# A minibinder for the ATP synthase epsilon chain, substitution by substitution

Let's begin with a phenylalanine. It sat on a helix near the C-terminus of our target, the ATP synthase epsilon chain, and side chains from all three helices of a 64-residue minibinder gathered around it. Every structure and every change in binding you will meet here was computed, not measured.

The target sequence: MPLMTLKVLLPFEIFAVEENVSRIVVETPEGSFGLLPRRLDCVAALVPGILSFQSETQGEVFLALDAGVLVKTGQTVVISARRAIRGEDLSRLHEAVEQQFLTLDTQEIAMRATMARLESGFMRRFASLHDRRS

The starting binder: MKEELREIFEEMLEENPGVDVTRILAKIVEKFKSFKKKFGDEDDDEFEKLFKSVVLEIIEEQEQ

Predicted starting complex, target first:
């Protein structure tokens, strides 16, 4: 069975490149989301939380991720996140998420206000592009 | 159409100065998924493929 390659990217750097990954679990606005090698290609938004992956060489590994995006293309999974922390102590990773990543900040508040103001125009542009497909 | 999707992303970046690009991408992806839930159907795979490719392009540009 073909295994996945996981790339975790931060602004201006590569955080991790992991080969032979059999399973990835991430957190999304709709809850935990599991990826297996045979899952169809997808794109997802990520919320701050714990990423876990299963590797043939490392076993189960945990990362703390800040908000980001995930894109699966074939066997390659690319994650772009604002921040990431690697560690073996799951309780410390949970603590980092809660204290560092889930803290409301001025960027998030400003972006929410901007997106709320522009949402109807944004959705209209998506609908227009979708309709032109036919 | 890919160029027009790219313009939507570029406009959102311009409208949110001082906000991390990754945070803006996450929000755009979240809204796209909400759009698909409300107005799309399973036959829209080609549109989602284009959307995904634009997301990947922007991610890769940030590495450089």
């Amino acid at each position: 069975m073909p295994l996945m390659t996981l790339k975790v990217l931060l602004p201006f750097e590569i955080f991790a490149v992991e080969e032979n990954v059999s399973r990835i679990v991430v957190e999304t606005p709709e809850g935990s989301f599991g990826l297996l090698p045979r899952r169809l290609d997808c794109v997802a938004a990520l919320v701050p939380g714990i990423l876990s992956f299963q590797s043939e060489t490392q076993g189960e590994v945990f990362l703390a991720l800040d908000a980001g995006v995930l894109v699966k293309t074939g066997q390659t999974v690319v994650i772009s996140a604002r921040r990431a922390i690697r560690g073996e102590d799951l309780s410390r990773l949970h603590e980092a998420v809660e204290q560092q990543f889930l803290t409301l900040d001025t960027q998030e508040i400003a972006m929410r206000a901007t997106m709320a103001r522009l949402e109807s125009g944004f959705m209209r542009r998506f609908a227009s592009l979708h309709d032109r497909r036919s | 159409m890919k160029e027009e999707l790219r313009e939507i992303f570029e406009e959102m970046l311009e409208e949110n100065p001082g906000v991390d690009v990754t945070r803006i991408l996450a929000k755009i992806v979240e809204k796209f998924k909400s759009f698909k839930k409300k107005f799309g159907d399973e036959d829209d795979d080609e549109f989602e493929k284009l959307f995904k490719s634009v997301v990947l392009e922007i991610i890769e540009e940030q590495e450089q």

That phenylalanine was the target's F126. Binder helix 1 ran along the target helix carrying it, helix 3 crossed the strands around target V43 and V69, and helix 2 touched both regions. Each variant was built on the best design so far, the current lead, and compared with it.

## M1Y+D20E+F35V

With M1Y+D20E+F35V, predicted affinity fell. In binder helix 2, valine reached target F122 but gave up A127 and H130. The binder's E20 kept the salt bridge to target R82 but lost the backbone hydrogen bond to Q107, while its Y1 let go of target R132 and R133. Any of these losses could have mattered.

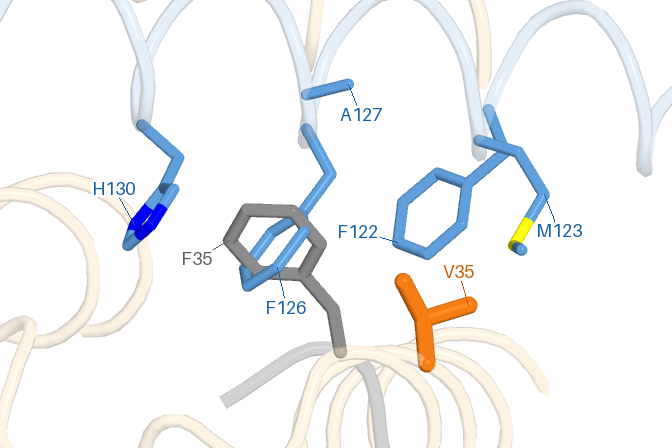
F35V beside target F126, A127 and H130, with the old side chain gray, the new one orange and target residues blue. The close-ups each come from a single predicted structure, whose polar contacts are dashed; only those that persist from model to model count as bonds in the text.

## F32L

F32L weakened the modelled interaction. Leucine in helix 2 still touched target F126 and added F122, but binder E4 lost its salt bridge to target R132. Perhaps an aromatic ring seated the binder better against F126.

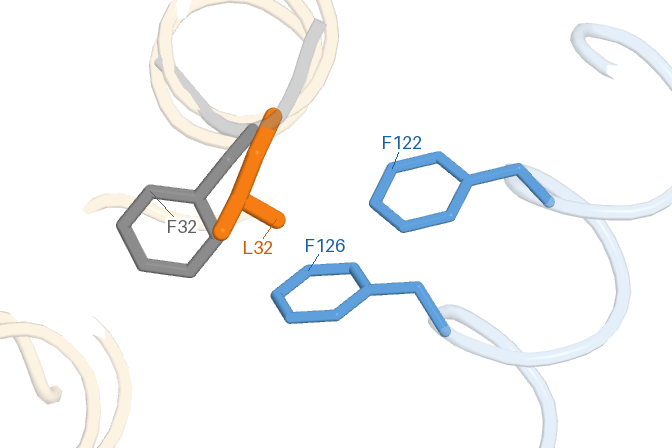
F32L with target F122 and F126.

## E15S+D20H

E15S+D20H brought a predicted loss. Serine in helix 1 left target T114 and only grazed L118. In the loop, histidine lay against target P11 and R82, without aspartate's salt bridge to R82 or backbone hydrogen bond to Q107. Either substitution could have been responsible.

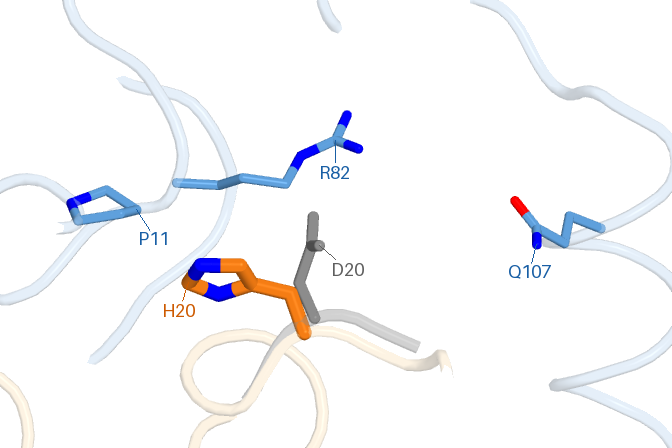
D20H with target P11, R82 and Q107.

## V29L

V29L was expected to reduce affinity sharply. The helix 2 valine had nestled against target V43, A44, A45 and V69. Leucine lost A44, and binder L5 and I8 came away from target F126. We might infer a tight space, where even an extra carbon could shift the binder.

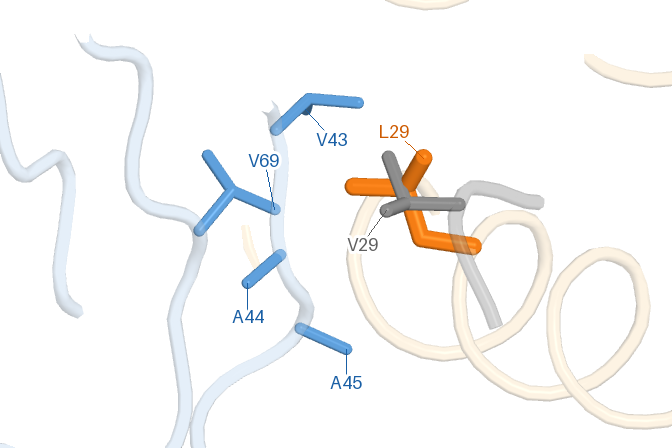
V29L against target V43, A44, A45 and V69.

## V29F

V29F made the design far less likely to bind, by the model. No reliable arrangement of the complex emerged, so we had no new contacts to inspect, though crowding by the ring seemed plausible. The starting design remained the current lead.

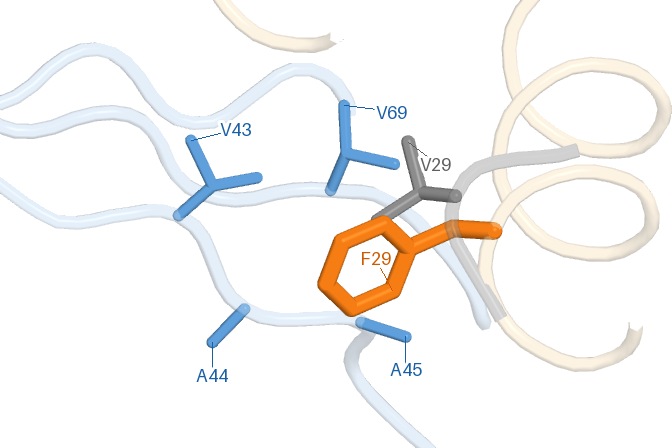
V29F with target V43, A44, A45 and V69.

## R23L

With R23L, predicted affinity rose. Arginine in helix 2 had formed salt bridges with target D105 and E108, but it also sat close to the positive charge of target R82. Leucine gave up those bridges while staying against target R82, Q107 and M111. Relief from repulsion, with a well-fitting nonpolar shape, probably outweighed the sacrifice. This variant became the current lead.

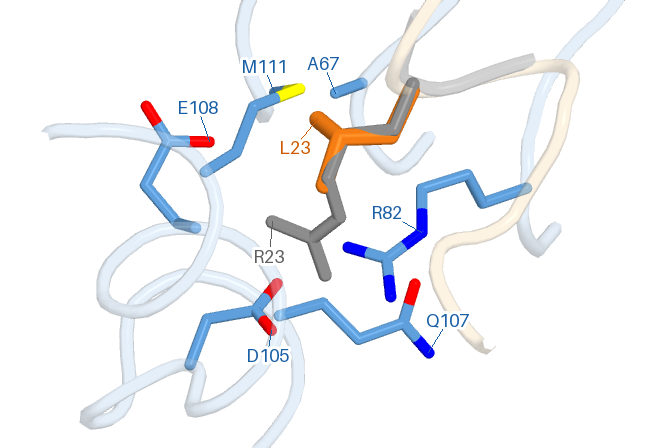
R23L among target R82, D105, Q107, E108 and M111.

## I59Y

I59Y produced a large predicted loss. In helix 3, tyrosine touched target V69 and S80 just as isoleucine had, so the local contacts offered no explanation. Farther away, binder K27 lost target M115 and binder F35 lost target H130, suggesting that the ring disturbed the wider fit.

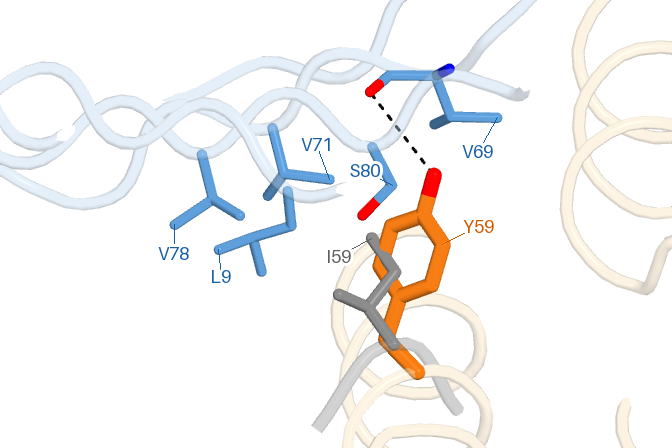
I59Y near target V69, V71, V78 and S80.

## E63A

E63A left predicted affinity about where it was. At the end of helix 3, alanine stayed against target L9, and backbone hydrogen bonds formed from binder A63 to target E13 and from binder Q62 to target F12. Notice that new hydrogen bonds need not bring a net benefit. The current lead stood.

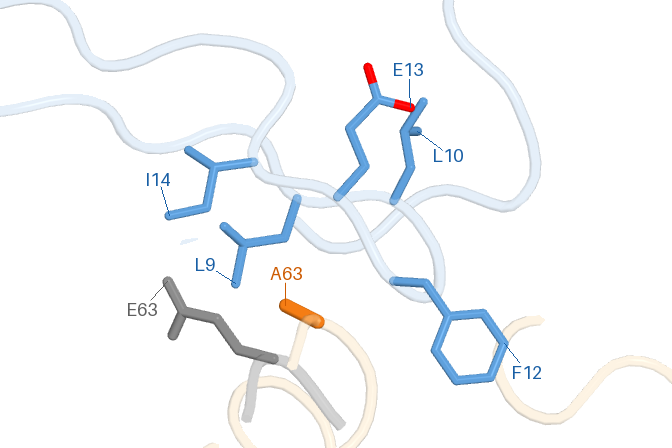
E63A beside target L9, F12 and E13.

## M1I+F32L

M1I+F32L made the modelled interaction much weaker. At the binder's N-terminus, isoleucine kept target L129 but lost R133, while the new leucine traded target F126 for F122. Binder I8 also left F126. F32L had already been unfavorable alone, but M1I's share was unknown.

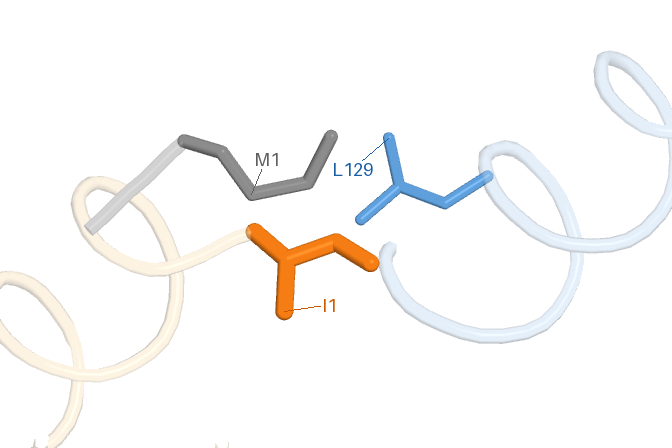
M1I by target L129, with the old binder laid onto the new pose.

## E4V+G18S+D44Y

Predicted affinity dropped with E4V+G18S+D44Y. Valine in helix 1 exchanged the salt bridge to target R132 for contact with F122 and R125. Binder position 18 still only brushed target Q107, and tyrosine in helix 3 found no lasting partner where aspartate had grazed target H130. The missing bridge was one possible cause.

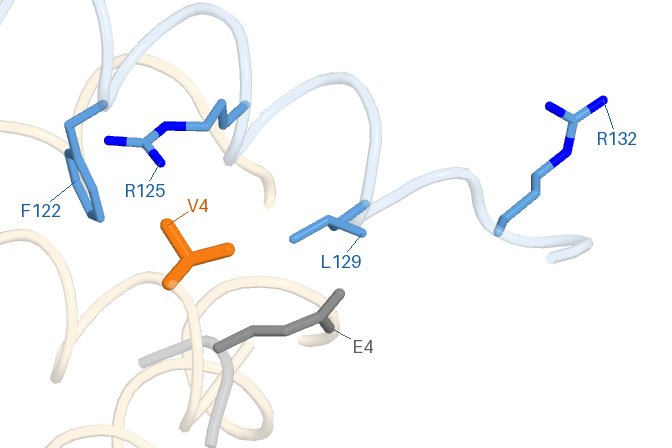
E4V with target F122, R125, L129 and R132.

## L23K+L25S+K27I

L23K+L25S+K27I was expected to reduce affinity greatly. Within helix 2, lysine paired with target E108 but abandoned R82 and Q107, and isoleucine kept target M115 but lost M111. Binder position 25 hardly reached target V69 either way, so serine may instead have loosened the binder's own core.

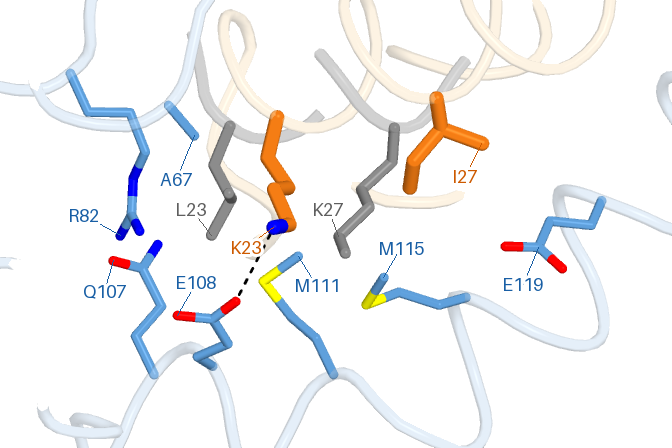
L23K+K27I with target R82, Q107, E108, M111 and M115.

## K31Y+K52R

K31Y+K52R gave a predicted gain. Tyrosine in helix 2 surrendered a salt bridge to target E119, but added packing against M115 and M123 and hydrogen bonds to the backbone of M115 and A116. In helix 3, arginine replaced a hydrogen bond to target T73 with a salt bridge to target D41, a natural partner for its guanidinium group. Either could have helped, and both entered the current lead.

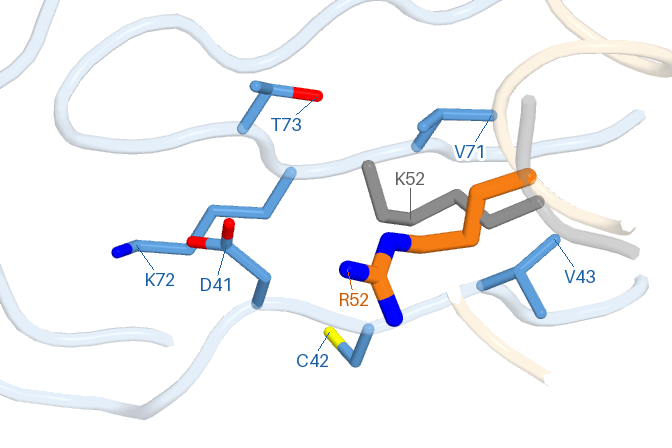
K52R beside target D41, C42, V43, V71 and T73.

## E30Q+D44N+E48R

E30Q+D44N+E48R lowered predicted affinity. In helix 3, neutral asparagine kept the hydrogen bond to target H130 but lost the salt bridge that aspartate made to R133 in the current lead, a plausible cost. Binder Q30 added contact with target A45, while binder position 48 went from skimming target C42 and V43 to having no stable partner.

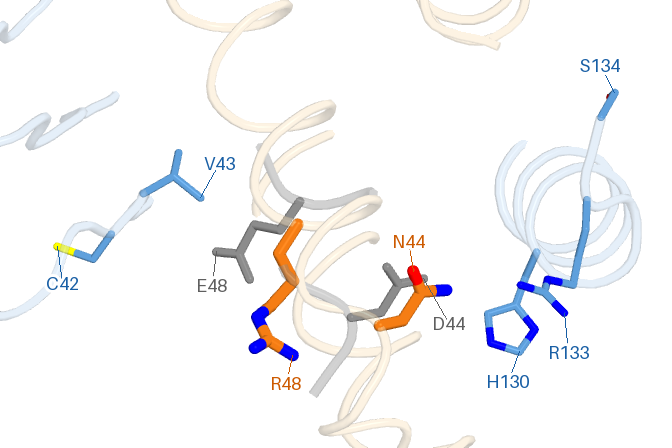
D44N+E48R with target C42, V43, H130 and R133.

## F35L

F35L left the modelled interaction essentially unchanged and was not kept. Leucine held on to target F126 and A127 and exchanged H130 for M123. Apparently a sizeable hydrophobic side chain could serve here without being aromatic.

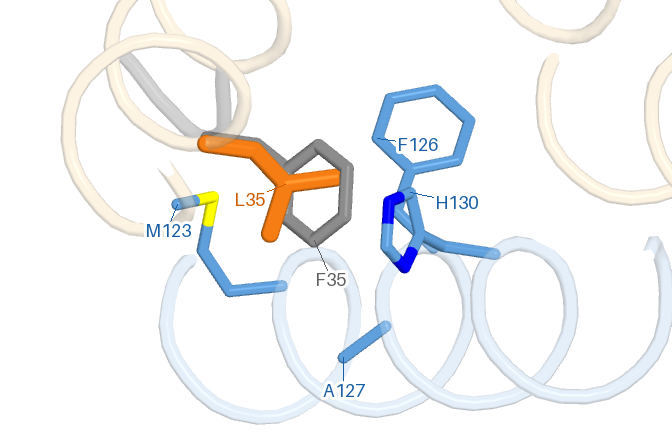
F35L against target M123, F126, A127 and H130.

## S34K+I59M+E63A

S34K+I59M+E63A was expected to enhance affinity. In helix 2, serine had scarcely reached target M123, whereas lysine lay against it and formed a salt bridge with E119. Flexible methionine kept target V69 and S80 and extended to V71, V78 and I79. Alanine again made its backbone hydrogen bond to target E13. Since E63A alone had been neutral earlier, the other substitutions seemed likelier contributors. All three were carried forward.

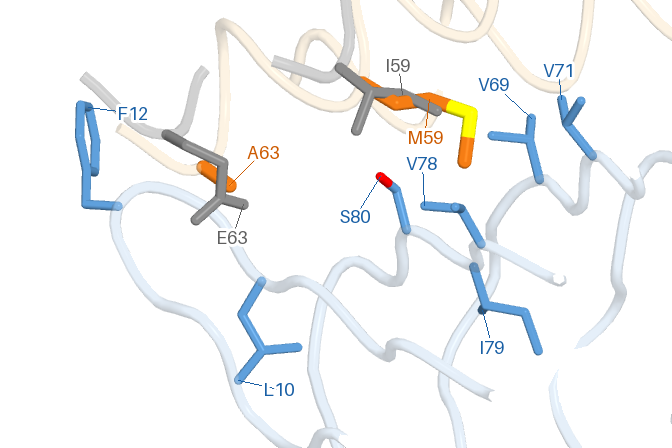
I59M+E63A with target F12, V69, V71, V78, I79 and S80.

## F35R+M59Y

With F35R+M59Y, predicted affinity fell steeply. Arginine left target F126, A127 and H130 for F122 and M123, bringing charge to nonpolar neighbors. Tyrosine hydrogen-bonded to the backbone of target L9 but retained only S80 among methionine's partners. That echoed I59Y, although arginine may have shared the blame.

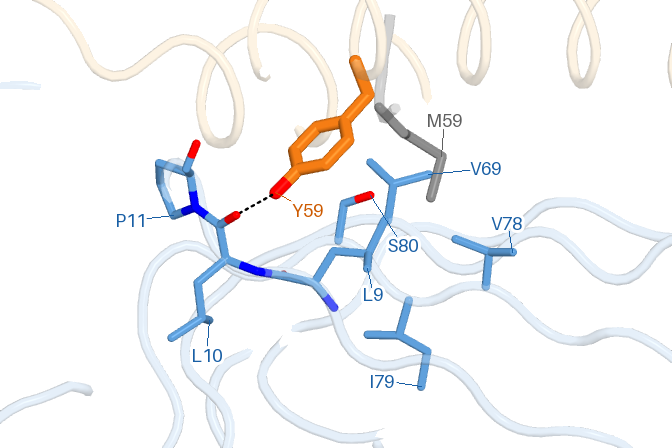
M59Y near target L9, V69, V78, I79 and S80.

## I8D+V19T+V29I

I8D+V19T+V29I was less likely to bind, by the model. Aspartate in helix 1 formed a salt bridge with target R125 but lost isoleucine's packing against F122 and F126. Binder T19 added target Q107, and binder I29 added target V69. Uncovering the aromatic rings was a plausible cost, as was extra bulk at position 29.

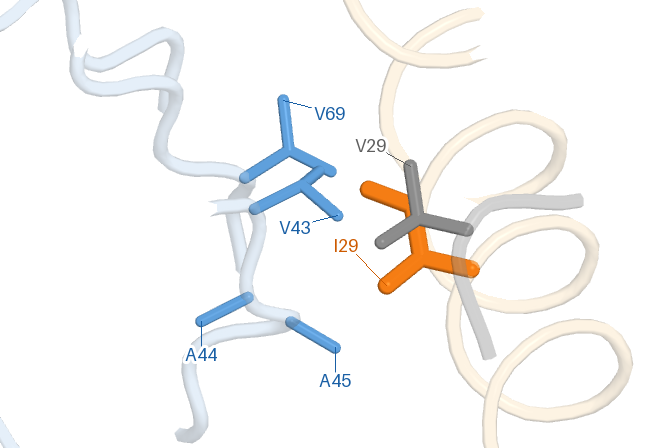
V29I against target V43, A44, A45 and V69.

## L5M+K27E+Y31L

The modelled interaction grew stronger with L5M+K27E+Y31L. Methionine in helix 1 kept target F126 and L129, and glutamate in helix 2 kept target M111 and M115. Leucine retained target E119 and F122 but shed tyrosine's other contacts, including its hydrogen bonds. Elsewhere, target E30 gained a salt bridge with binder K33 but also came near the like charge of the binder's own E30. These contacts did not clearly explain the gain. The variant became the current lead.

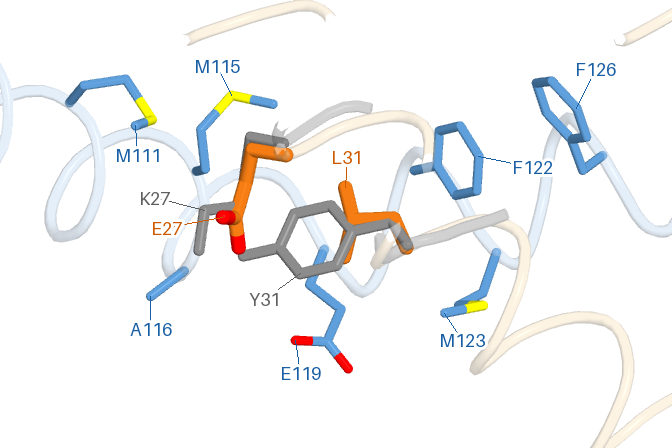
K27E+Y31L with target M111, M115, E119 and F122.

## L23I+L25E

L23I+L25E led to a predicted loss. Isoleucine kept target R82 and E108 but lost Q107. Glutamate made only glancing contact with target V69 and S80, and may have put a charge where the binder's fold preferred leucine.

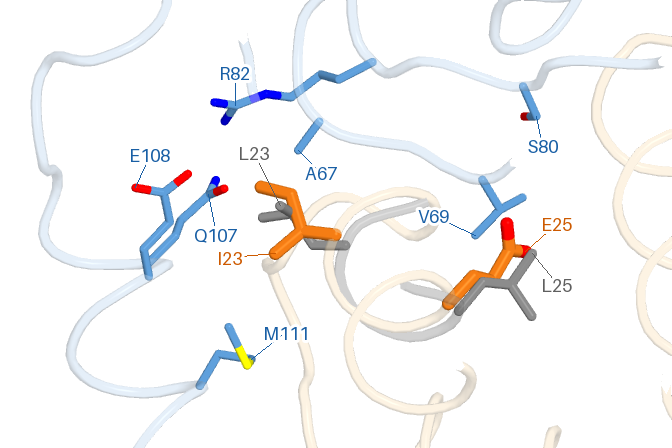
L23I+L25E near target V69, S80, R82, Q107 and E108.

## L5M+R23L+K27E+K31L+S34K+K52R+I59M+E63A

The best design overall carried L5M+R23L+K27E+K31L+S34K+K52R+I59M+E63A. Its predicted affinity was far above that of the start, and its interface was modelled with confidence.

The final binder: MKEEMREIFEEMLEENPGVDVTLILAEIVELFKKFKKKFGDEDDDEFEKLFRSVVLEIMEEQAQ

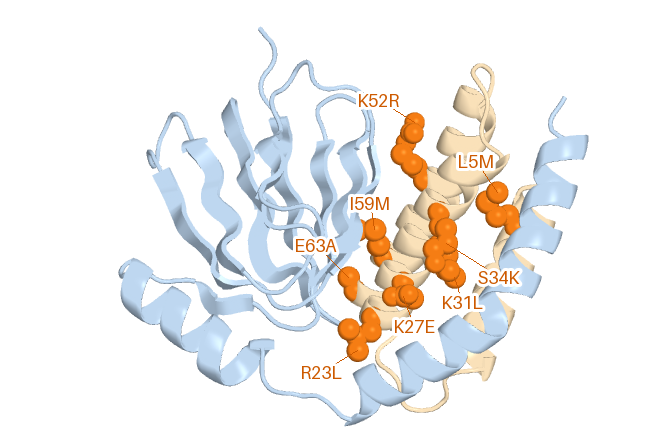
The whole final complex, with the target pale blue, the binder pale orange and side chains that differ from the start as orange spheres.

So what did this target want? The predictions favored a hydrophobic cover over target F126, supplied by binder M5, I8, F32, F35, F47 and F51. Leucine was tolerated at binder position 35, but phenylalanine was preferred at 32. Against the target's strands, they favored a compact valine at binder position 29, and beside target R82, an uncharged leucine at 23.

Methionine at binder position 59 belonged to a favorable combination, as did K34 facing target E119 and R52 facing target D41. The best design also kept its acidic E4, D20 and D44, paired with target R132, R82 and R133.

As for what to avoid in the binder, the predictions argued against extra bulk at 29, tyrosine at 59 and positive charge at 23. More tentatively, because those substitutions came in groups, they disfavored polar or charged side chains at 8, 25 and 35, and the removal of acids that met the target's arginines.